# Fitting a nanobody to a strand and a helix of Pcc1

How can one binder satisfy a strand's backbone, a hydrophobic patch and a positive charge together? This site on the transcription factor Pcc1, from leotiomyceta, poses that problem. The strand offers hydrogen bonds, aliphatic side chains lie between it and a helix, and the helix displays an arginine and an asparagine.

Target sequence: MAIDASQSDFPCSLVIHVPLLDQRLASIAMRALQVDAELSPLVRREFALVSPGAVNGQTIEGDDGFQDIHKTVLRTQYHATTNRMLRVAVNGFIESLGVVLQVVGELDEDILHSGS

Starting nanobody: EVQLVESGGGLVQPGGSLRLSCAASGFTFRKYGMSWVRQAPGKGLEWVATITNIFGIMYYVDSVKGRFTISRDNAKKSLYLQMNSLRAEDTAVYYCARGSGGSPLDFLGGDFDHRGQGTLVTVSS

This is the structural model for those sequences.
Amino acid sequence: MAIDASQSDFPCSLVIHVPLLDQRLASIAMRALQVDAELSPLVRREFALVSPGAVNGQTIEGDDGFQDIHKTVLRTQYHATTNRMLRVAVNGFIESLGVVLQVVGELDEDILHSGS
Amino acid sequence: EVQLVESGGGLVQPGGSLRLSCAASGFTFRKYGMSWVRQAPGKGLEWVATITNIFGIMYYVDSVKGRFTISRDNAKKSLYLQMNSLRAEDTAVYYCARGSGGSPLDFLGGDFDHRGQGTLVTVSS
């Protein structure tokens, strides 16, 4: 299934970690962002849920199902043909994330009260 | 009057770890995105990582993903970089840098208005 894993075609890349309050919110955010399907052919992206620090050489695959509640970070990997395309893609991601977080905040007012 | 003072550099073996710290003063730390940049011997500056001020969103250059973790403590006005699984190519002077206050994506253009004096990280067997 690795149709387009070539680094040479998409040399500009970065990774984004979005810390969220818990696994439920991270999952909601990921699913909402995955619906946004119109990617430029000049950009690739991948989403994952990870634990804080889990990507520091630690295995995620051999985990127990009991550890999913610690996957509170939404990780987004971008690869693009140019830095300009990378900037465009990341700007779009941030705008979409802002909408998602606003919706989540409206549905979970308790989060807002606890941040007083 | 803006001051950024890096520390925590040193000599470490490949595969080892270091934690860099940056003490900030002279500005309202929590209002700025903060970055680490590095300069290898004979090379230009390379952006490494950025953490935003509002949501704490973290950006990493691909070459350090899974190995480096940026963090900040606004109460202590401090920025950190945890570096694990270090490689020879990570050898560089690491600088703490403040964003210009414009776009959170200014790190892609190298647009930093202040940086510290740096701390040397040497990865060598």
């Amino acid at each position: 299934m690795a149709i387009d894993a070539s680094q040479s075609d998409f040399p500009c890349s970065l990774v984004i970690h979005v810390p969220l309050l818990d696994q439920r919110l991270a999952s909601i955010a990921m699913r909402a962002l995955q619906v946004d399907a119109e990617l430029s052919p000049l950009v690739r992206r991948e989403f994952a849920l990870v634990s804080p620090g889990a990507v520091n050489g630690q295995t995620i695959e051999g985990d127990d199902g009991f550890q999913d509640i610690h996957k509170t970070v939404l990780r987004t990997q971008y690869h693009a043909t140019t830095n300009r395309m990378l900037r465009v893609a990341v700007n779009g991601f941030i705008e979409s994330l802002g909408v998602v977080l606003q919706v989540v905040g409206e549905l979970d007012e308790d989060i807002l009260h606890s941040g007083s | 009057e803006v001051q950024l003072v890096e520390s925590g550099g040193g000599l470490v073996q490949p595969g080892g770890s270091l934690r860099l710290s940056c003490a900030a003063s002279g500005f309202t730390f929590r209002k700025y995105g903060m970055s680490w940049v590095r300069q290898a011997p004979g090379k230009g500056l390379e952006w490494v990582a950025t953490i935003t001020n509002i949501f704490g969103i973290m950006y990493y250059v691909d070459s350090v993903k899974g190995r480096f973790t940026i963090s900040r403590d606004n109460a202590k006005k401090s920025l950190y970089l945890q570096m694990n699984s270090l490689r020879a190519e990570d050898t560089a002077v690491y600088y703490c840098a403040r964003g210009s206050g414009g776009s959170p994506l200014d790190f892609l253009g190298g647009d930093f208005d202040h940086r510290g004096q740096g701390t040397l990280v040497t990865v060598s067997s």

Numbering runs sequentially along each chain and follows no antibody scheme. The nanobody's CDR2 loop and nearby framework lie along the strand, while its CDR3 loop meets the helix.

Every structure and every effect described here comes from computational prediction, not measurement. Each trial makes substitutions in the baseline, the best nanobody so far, and is compared with it.

## The strand edge and the helix face

Q: Are Gly56 to Ala and Ile57 to Phe predicted to improve binding, or are they a liability?

A: They are a large liability. In the baseline, Gly56 grazes target His17 and Pro19, and Ile57 rests on target Val18. The variant cannot be placed reliably. Extra bulk may crowd CDR2 against the strand, though either substitution could be responsible.

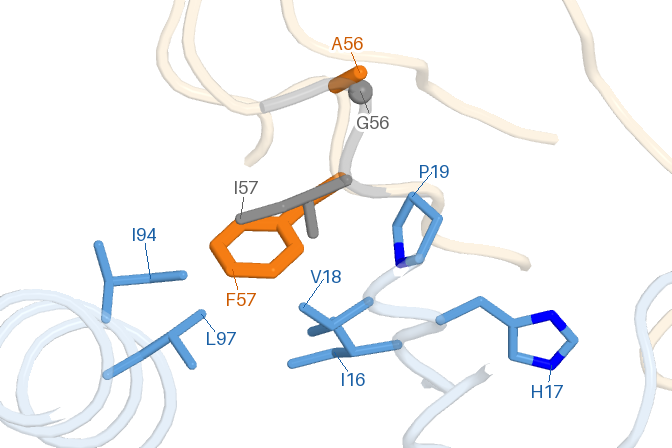
Gly56 to Ala and Ile57 to Phe on the baseline pose near target His17, Val18 and Pro19, with old side chains gray, new ones orange and target residues blue. Each close-up shows one of several predicted models, with close polar atoms joined by dashes; the discussion ignores those that don't recur across predictions.

Q: Is the variant with Gly56 to Leu, Leu105 to Asn and Leu108 to Gln modelled as affinity-enhancing, affinity-reducing or neutral?

A: Strongly affinity-reducing in the model, with no dependable pose. The baseline's Leu105 covers target Arg87, Val90 and Asn91, and Leu108 meets target Leu14 and Arg87. Polar amides may replace this CDR3 packing poorly, but position 56 has also grown again.

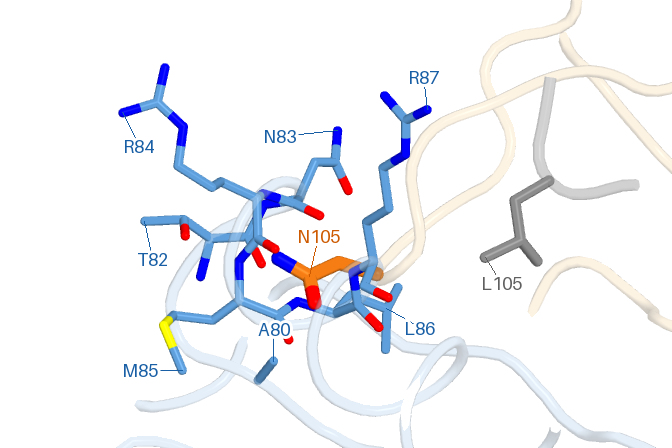
Leu105 to Asn on the baseline pose, with target Asn83, Leu86 and Arg87.

Q: How do Leu105 to Gly and Gly109 to Asp affect the computed favourability of binding?

A: It goes up sharply, and both enter the baseline. Gly105 trades leucine's packing for a backbone hydrogen bond to target Asn91. Asp109 forms a salt bridge with target Arg87, where glycine had no lasting contact. Elsewhere, Pro104 now reaches target Ile94, and Asp62 hydrogen-bonds to target Ser13. Glycine plausibly lets the loop settle while the carboxylate anchors it, but their contributions cannot be separated.

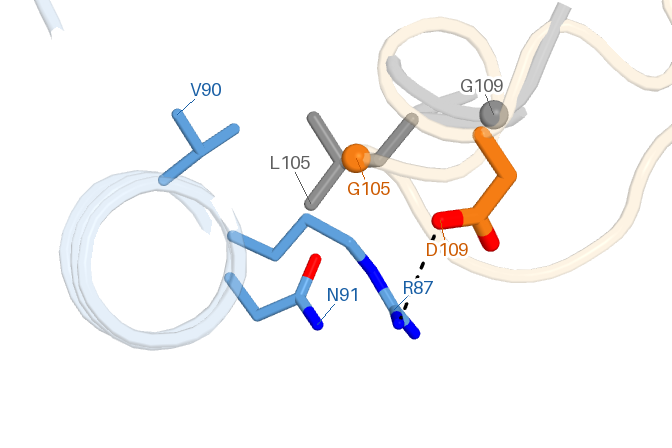
Leu105 to Gly and Gly109 to Asp beside target Arg87, Val90 and Asn91.

Q: Is the variant with Tyr59 to Val and Leu108 to Asn predicted to be a stronger binder?

A: No, it is predicted to be far weaker. Tyr59 spans target Ile16 and Val90, while Leu108 lies against target Leu14, Leu86 and Arg87, so both bridge strand and helix. The variant has no trustworthy placement, perhaps because valine is too short and asparagine too polar for that job.

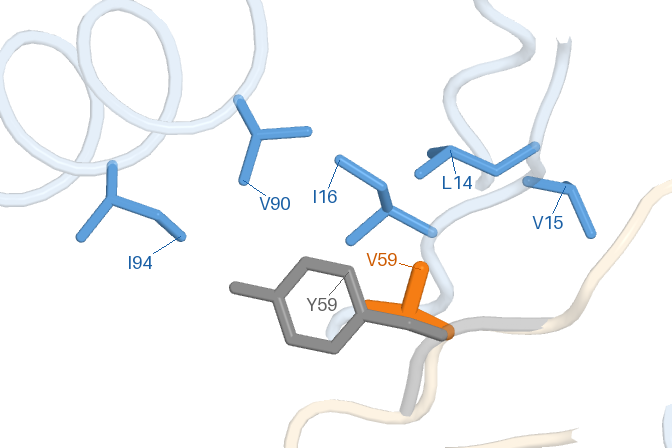
Tyr59 to Val on the baseline pose, near target Leu14, Ile16 and Val90.

## The periphery and the hydrophobic patch

Q: Where does the variant with Arg30 to Ser and Thr52 to Ser stand in predicted binding?

A: Ahead of the baseline, so both serines are carried forward. Neither position, in CDR1 and CDR2 respectively, holds a steady contact before or after. The contacts do not explain this gain.

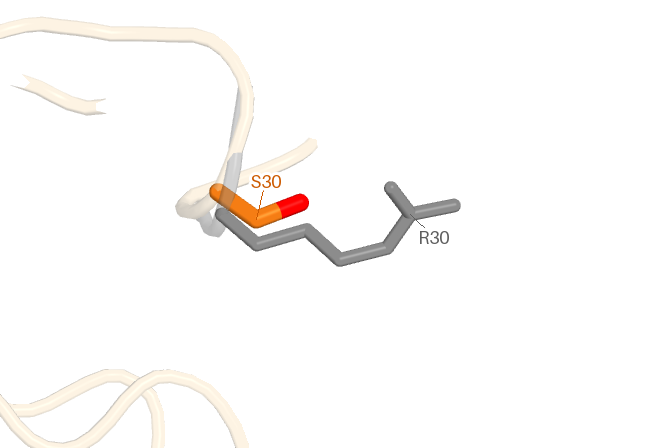
Arg30 to Ser, with no target residue near enough to draw.

Q: Do Phe55 to Val, Met58 to Tyr and Pro104 to His help or hinder modelled binding?

A: They hinder it greatly. The binder's Val55 loses phenylalanine's contact with target Leu101 and only brushes target Pro19. Tyr58 keeps methionine's contacts, including the backbone hydrogen bond with target His17, and His104 keeps target Ile94 while adding target Asn91. Elsewhere, Asp62 loses its bond to target Ser13, and Phe107 leaves target Leu14. Lost reach at 55 is one plausible cause.

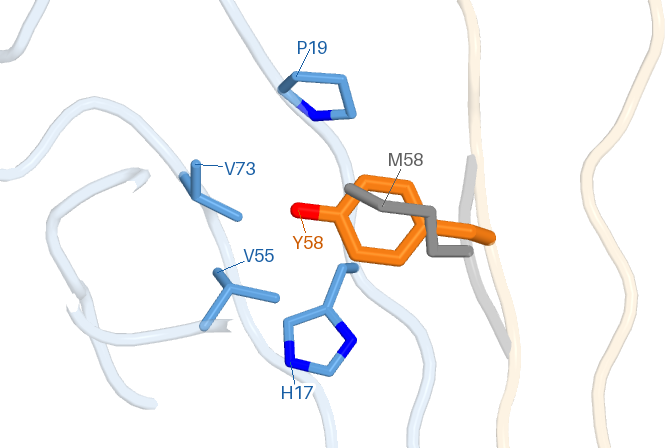
Met58 to Tyr beside target His17, Pro19 and Val55.

Q: How would you classify the predicted effect on affinity of Phe55 to Met, Pro104 to Ile and Gly110 to Leu?

A: About neutral, so the baseline stays. Met55 still reaches target Leu101. Ile104 retains target Ile94 and adds a backbone hydrogen bond to target Asn91, while position 110 remains without a steady partner. Losses may offset that bond: Phe107 leaves target Leu14, Asp109 stops packing against target Arg87, and Leu108 loses a backbone hydrogen bond to target Asn83.

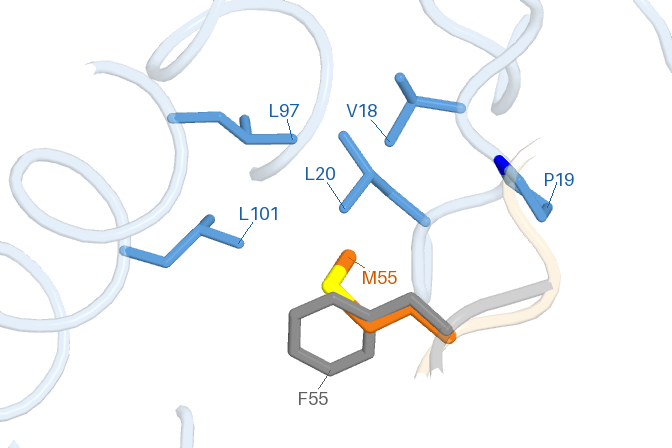
Phe55 to Met near target Pro19, Leu97 and Leu101.

## The helix's polar side chains

Q: What happens to the computed favourability of binding with Gly105 to Asp and Asp109 to Glu?

A: It drops steeply, and no reliable pose emerges. The original residues hold target Asn91 and Arg87, respectively. Glutamate preserves the charge at 109, so more negative charge near the arginine is not enough. A side chain at 105 may obstruct the backbone's approach, or glutamate may be too long.

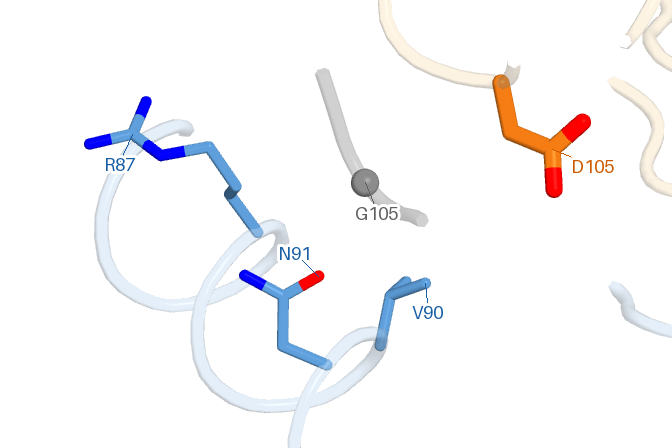
Gly105 to Asp on the baseline pose, with target Arg87, Val90 and Asn91.

Q: Should we expect a stronger binder from Phe55 to Ile, Gly105 to Tyr and Asp109 to Pro?

A: No, a much weaker one is predicted. Pro109 forfeits the salt bridge, Tyr105 skims target Asn91 without the hydrogen bond, and Ile55 makes only glancing contact with target Val18, Pro19 and Leu101. Phe107 gains target Val90, but Pro104 loses target Ile94, and Leu108 loses target Leu14 and Asn83. This suggests that much of CDR3 shifts.

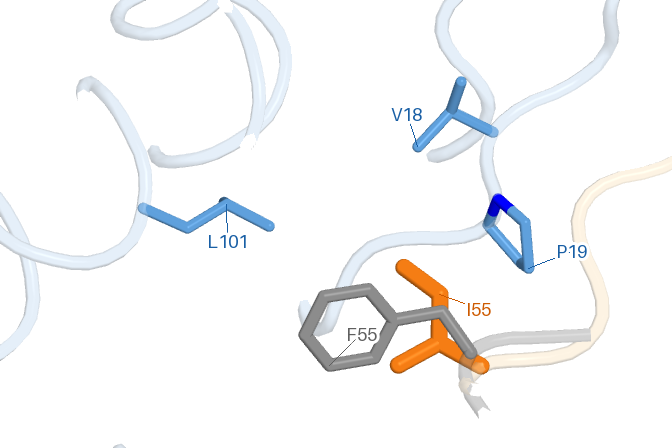
Phe55 to Ile beside target Val18, Pro19 and Leu101.

## Along the strand and across to the helix

Q: Where do Ile57 to Thr, Met58 to Gln and Tyr59 to Ile leave predicted binding?

A: Far behind the baseline. Thr57 keeps target Val18 but loses target Ile94, and Ile59 keeps target Ile16 but exchanges target Val90 for Leu14, which the binder's Phe107 releases. Gln58 retains the backbone bond yet loses methionine's packing against target His17, Pro19 and Val55. Backbone pairing apparently needs hydrophobic support around it.

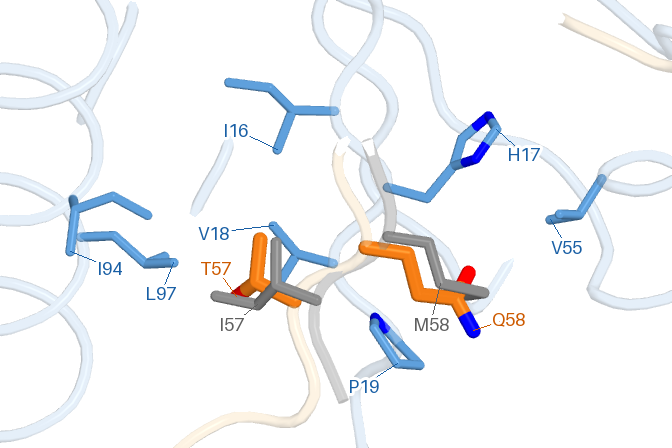
Ile57 to Thr and Met58 to Gln near target His17, Val18, Pro19 and Ile94.

Q: Are Lys31 to Asn, Gly102 to Pro and Gly105 to Leu an asset or a liability for modelled binding?

A: A liability. Positions 31 and 102 have no steady partner either way. Leu105 lies against target Val90 and Asn91 but lacks glycine's hydrogen bond. Pro104 and Leu108 suffer the same losses seen with Tyr105, which points toward bulk at 105, although Pro102 could also reshape the loop.

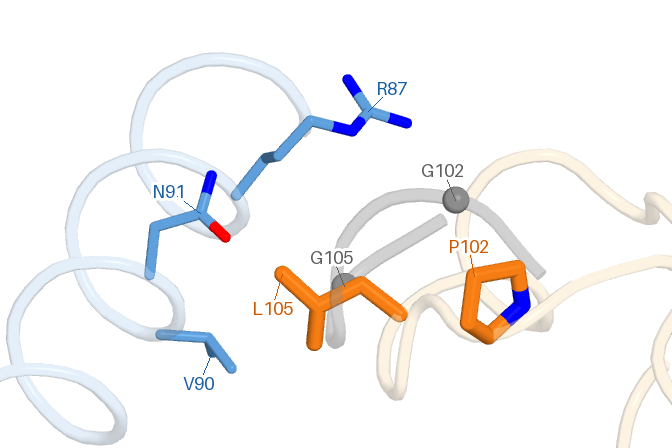
Gly105 to Leu and Gly102 to Pro, with target Arg87, Val90 and Asn91.

Q: Do Gly33 to Asp and Ser103 to Gly enhance predicted affinity, reduce it or leave it alone?

A: They leave it about the same, and the baseline stands. Position 33 still has no steady contact, and either residue at 103 merely brushes target Asn91. Pro104 gains packing against that asparagine, while Leu108 loses its bond to target Asn83.

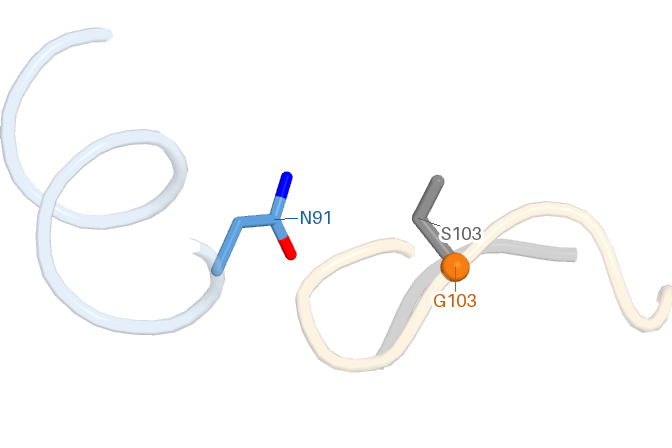
Ser103 to Gly beside target Asn91.

Q: How does the computed favourability of binding respond to Ile57 to Phe, Pro104 to Gln and Gly105 to Gln?

A: It falls a long way, leaving no credible pose. In the baseline, Ile57 touches target Val18 and joins Pro104 on target Ile94, while Gly105 bonds to target Asn91. Larger side chains may disrupt this meeting of the loops. Phe57 again accompanies a large loss, but again has company.

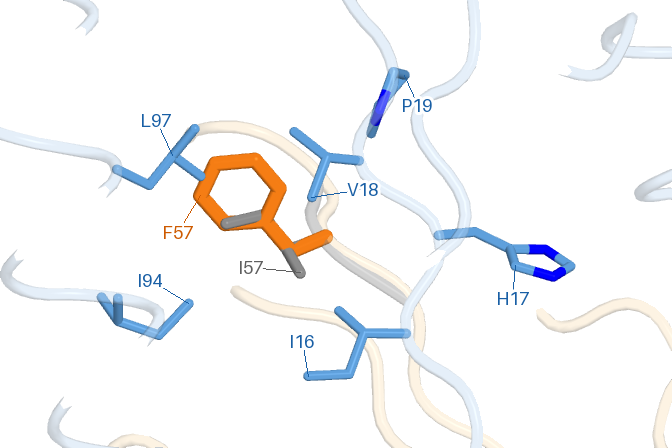
Ile57 to Phe on the baseline pose, near target Val18, Ile94 and Leu97.

## The target's leucines and their neighbours

Q: Does the model make a stronger binder of the variant with Tyr59 to Phe and Leu108 to Phe?

A: No, it predicts a weaker one. Phe59 keeps target Ile16 and Val90. Phe108 keeps target Leu14, Leu86 and Arg87 and adds target Val90, but lacks the bond to target Asn83. Asp109 also stops packing against target Arg87. The missing hydroxyl at 59 or the larger ring at 108 may be to blame.

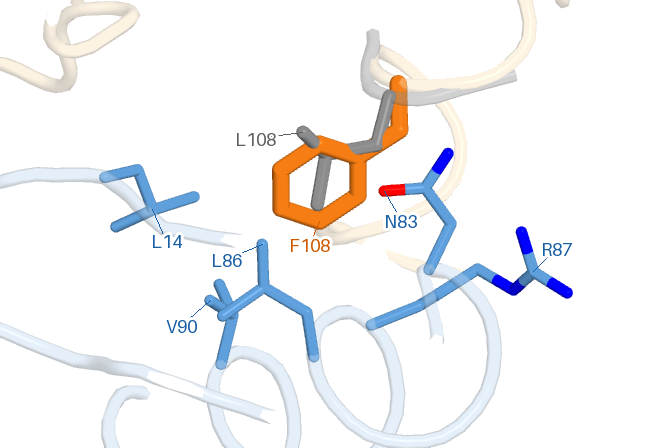
Leu108 to Phe among target Leu14, Asn83, Leu86, Arg87 and Val90.

Q: Where does the variant with Lys31 to Asn, Gly33 to Asp and Phe55 to Met stand in predicted binding?

A: Ahead of the baseline, and all three are kept. Met55 preserves the contact with target Leu101, and neither CDR1 position has a steady partner before or after. Leu108's bond to target Asn83 and Asp109's packing against target Arg87 disappear, though the salt bridge survives. The contacts do not account for the gain, and each substitution has appeared before in a variant that brought none.

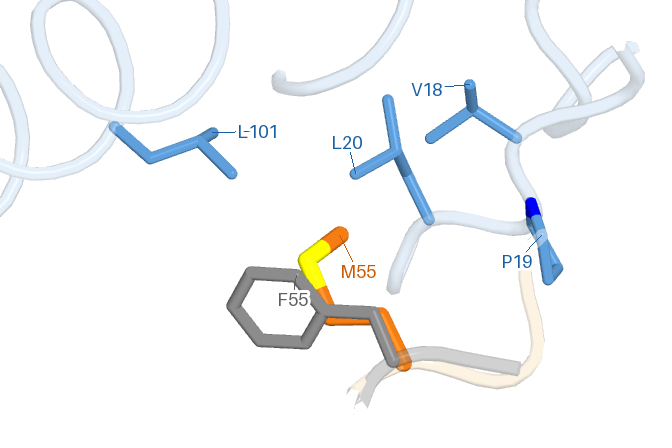
Phe55 to Met near target Val18, Pro19, Leu20 and Leu101.

## The whole interface

This last variant is the best overall, with a confidently modelled interface and predicted binding far better than at the start. It carries Arg30 to Ser, Lys31 to Asn, Gly33 to Asp, Thr52 to Ser, Phe55 to Met, Leu105 to Gly and Gly109 to Asp.

Final nanobody: EVQLVESGGGLVQPGGSLRLSCAASGFTFSNYDMSWVRQAPGKGLEWVATISNIMGIMYYVDSVKGRFTISRDNAKKSLYLQMNSLRAEDTAVYYCARGSGGSPGDFLDGDFDHRGQGTLVTVSS

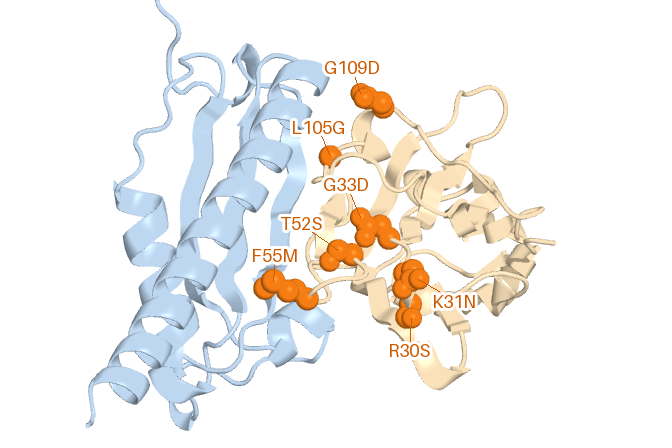
The final complex, target pale blue and binder pale orange, with side chains that differ from the start as orange spheres.

What does Pcc1 want from a binder? Along the strand, the predictions favour backbone pairing from Met58 and Tyr60 to target His17 and Val15, supported by packing from Ile57, Met58 and Tyr59. Framework Trp47, Asp62 and Lys65 add contacts, though no trial varies them. Position 55 appears to need a hydrophobic side chain that reaches target Leu101, such as methionine or phenylalanine.

At the helix, they favour glycine at 105 for its backbone bond to target Asn91, leucine at 108 against target Leu14 and Leu86, and aspartate at 109, which joins Asp106 in pairing with target Arg87. Proline or isoleucine at 104 can cover target Ile94.

Because substitutions come in groups, the warnings are inferences. The predictions disfavour added bulk at 56, 57 and 105, beta-branched residues at 55 and 59, and polar replacements for the hydrophobic side chains at 57, 58 and 108.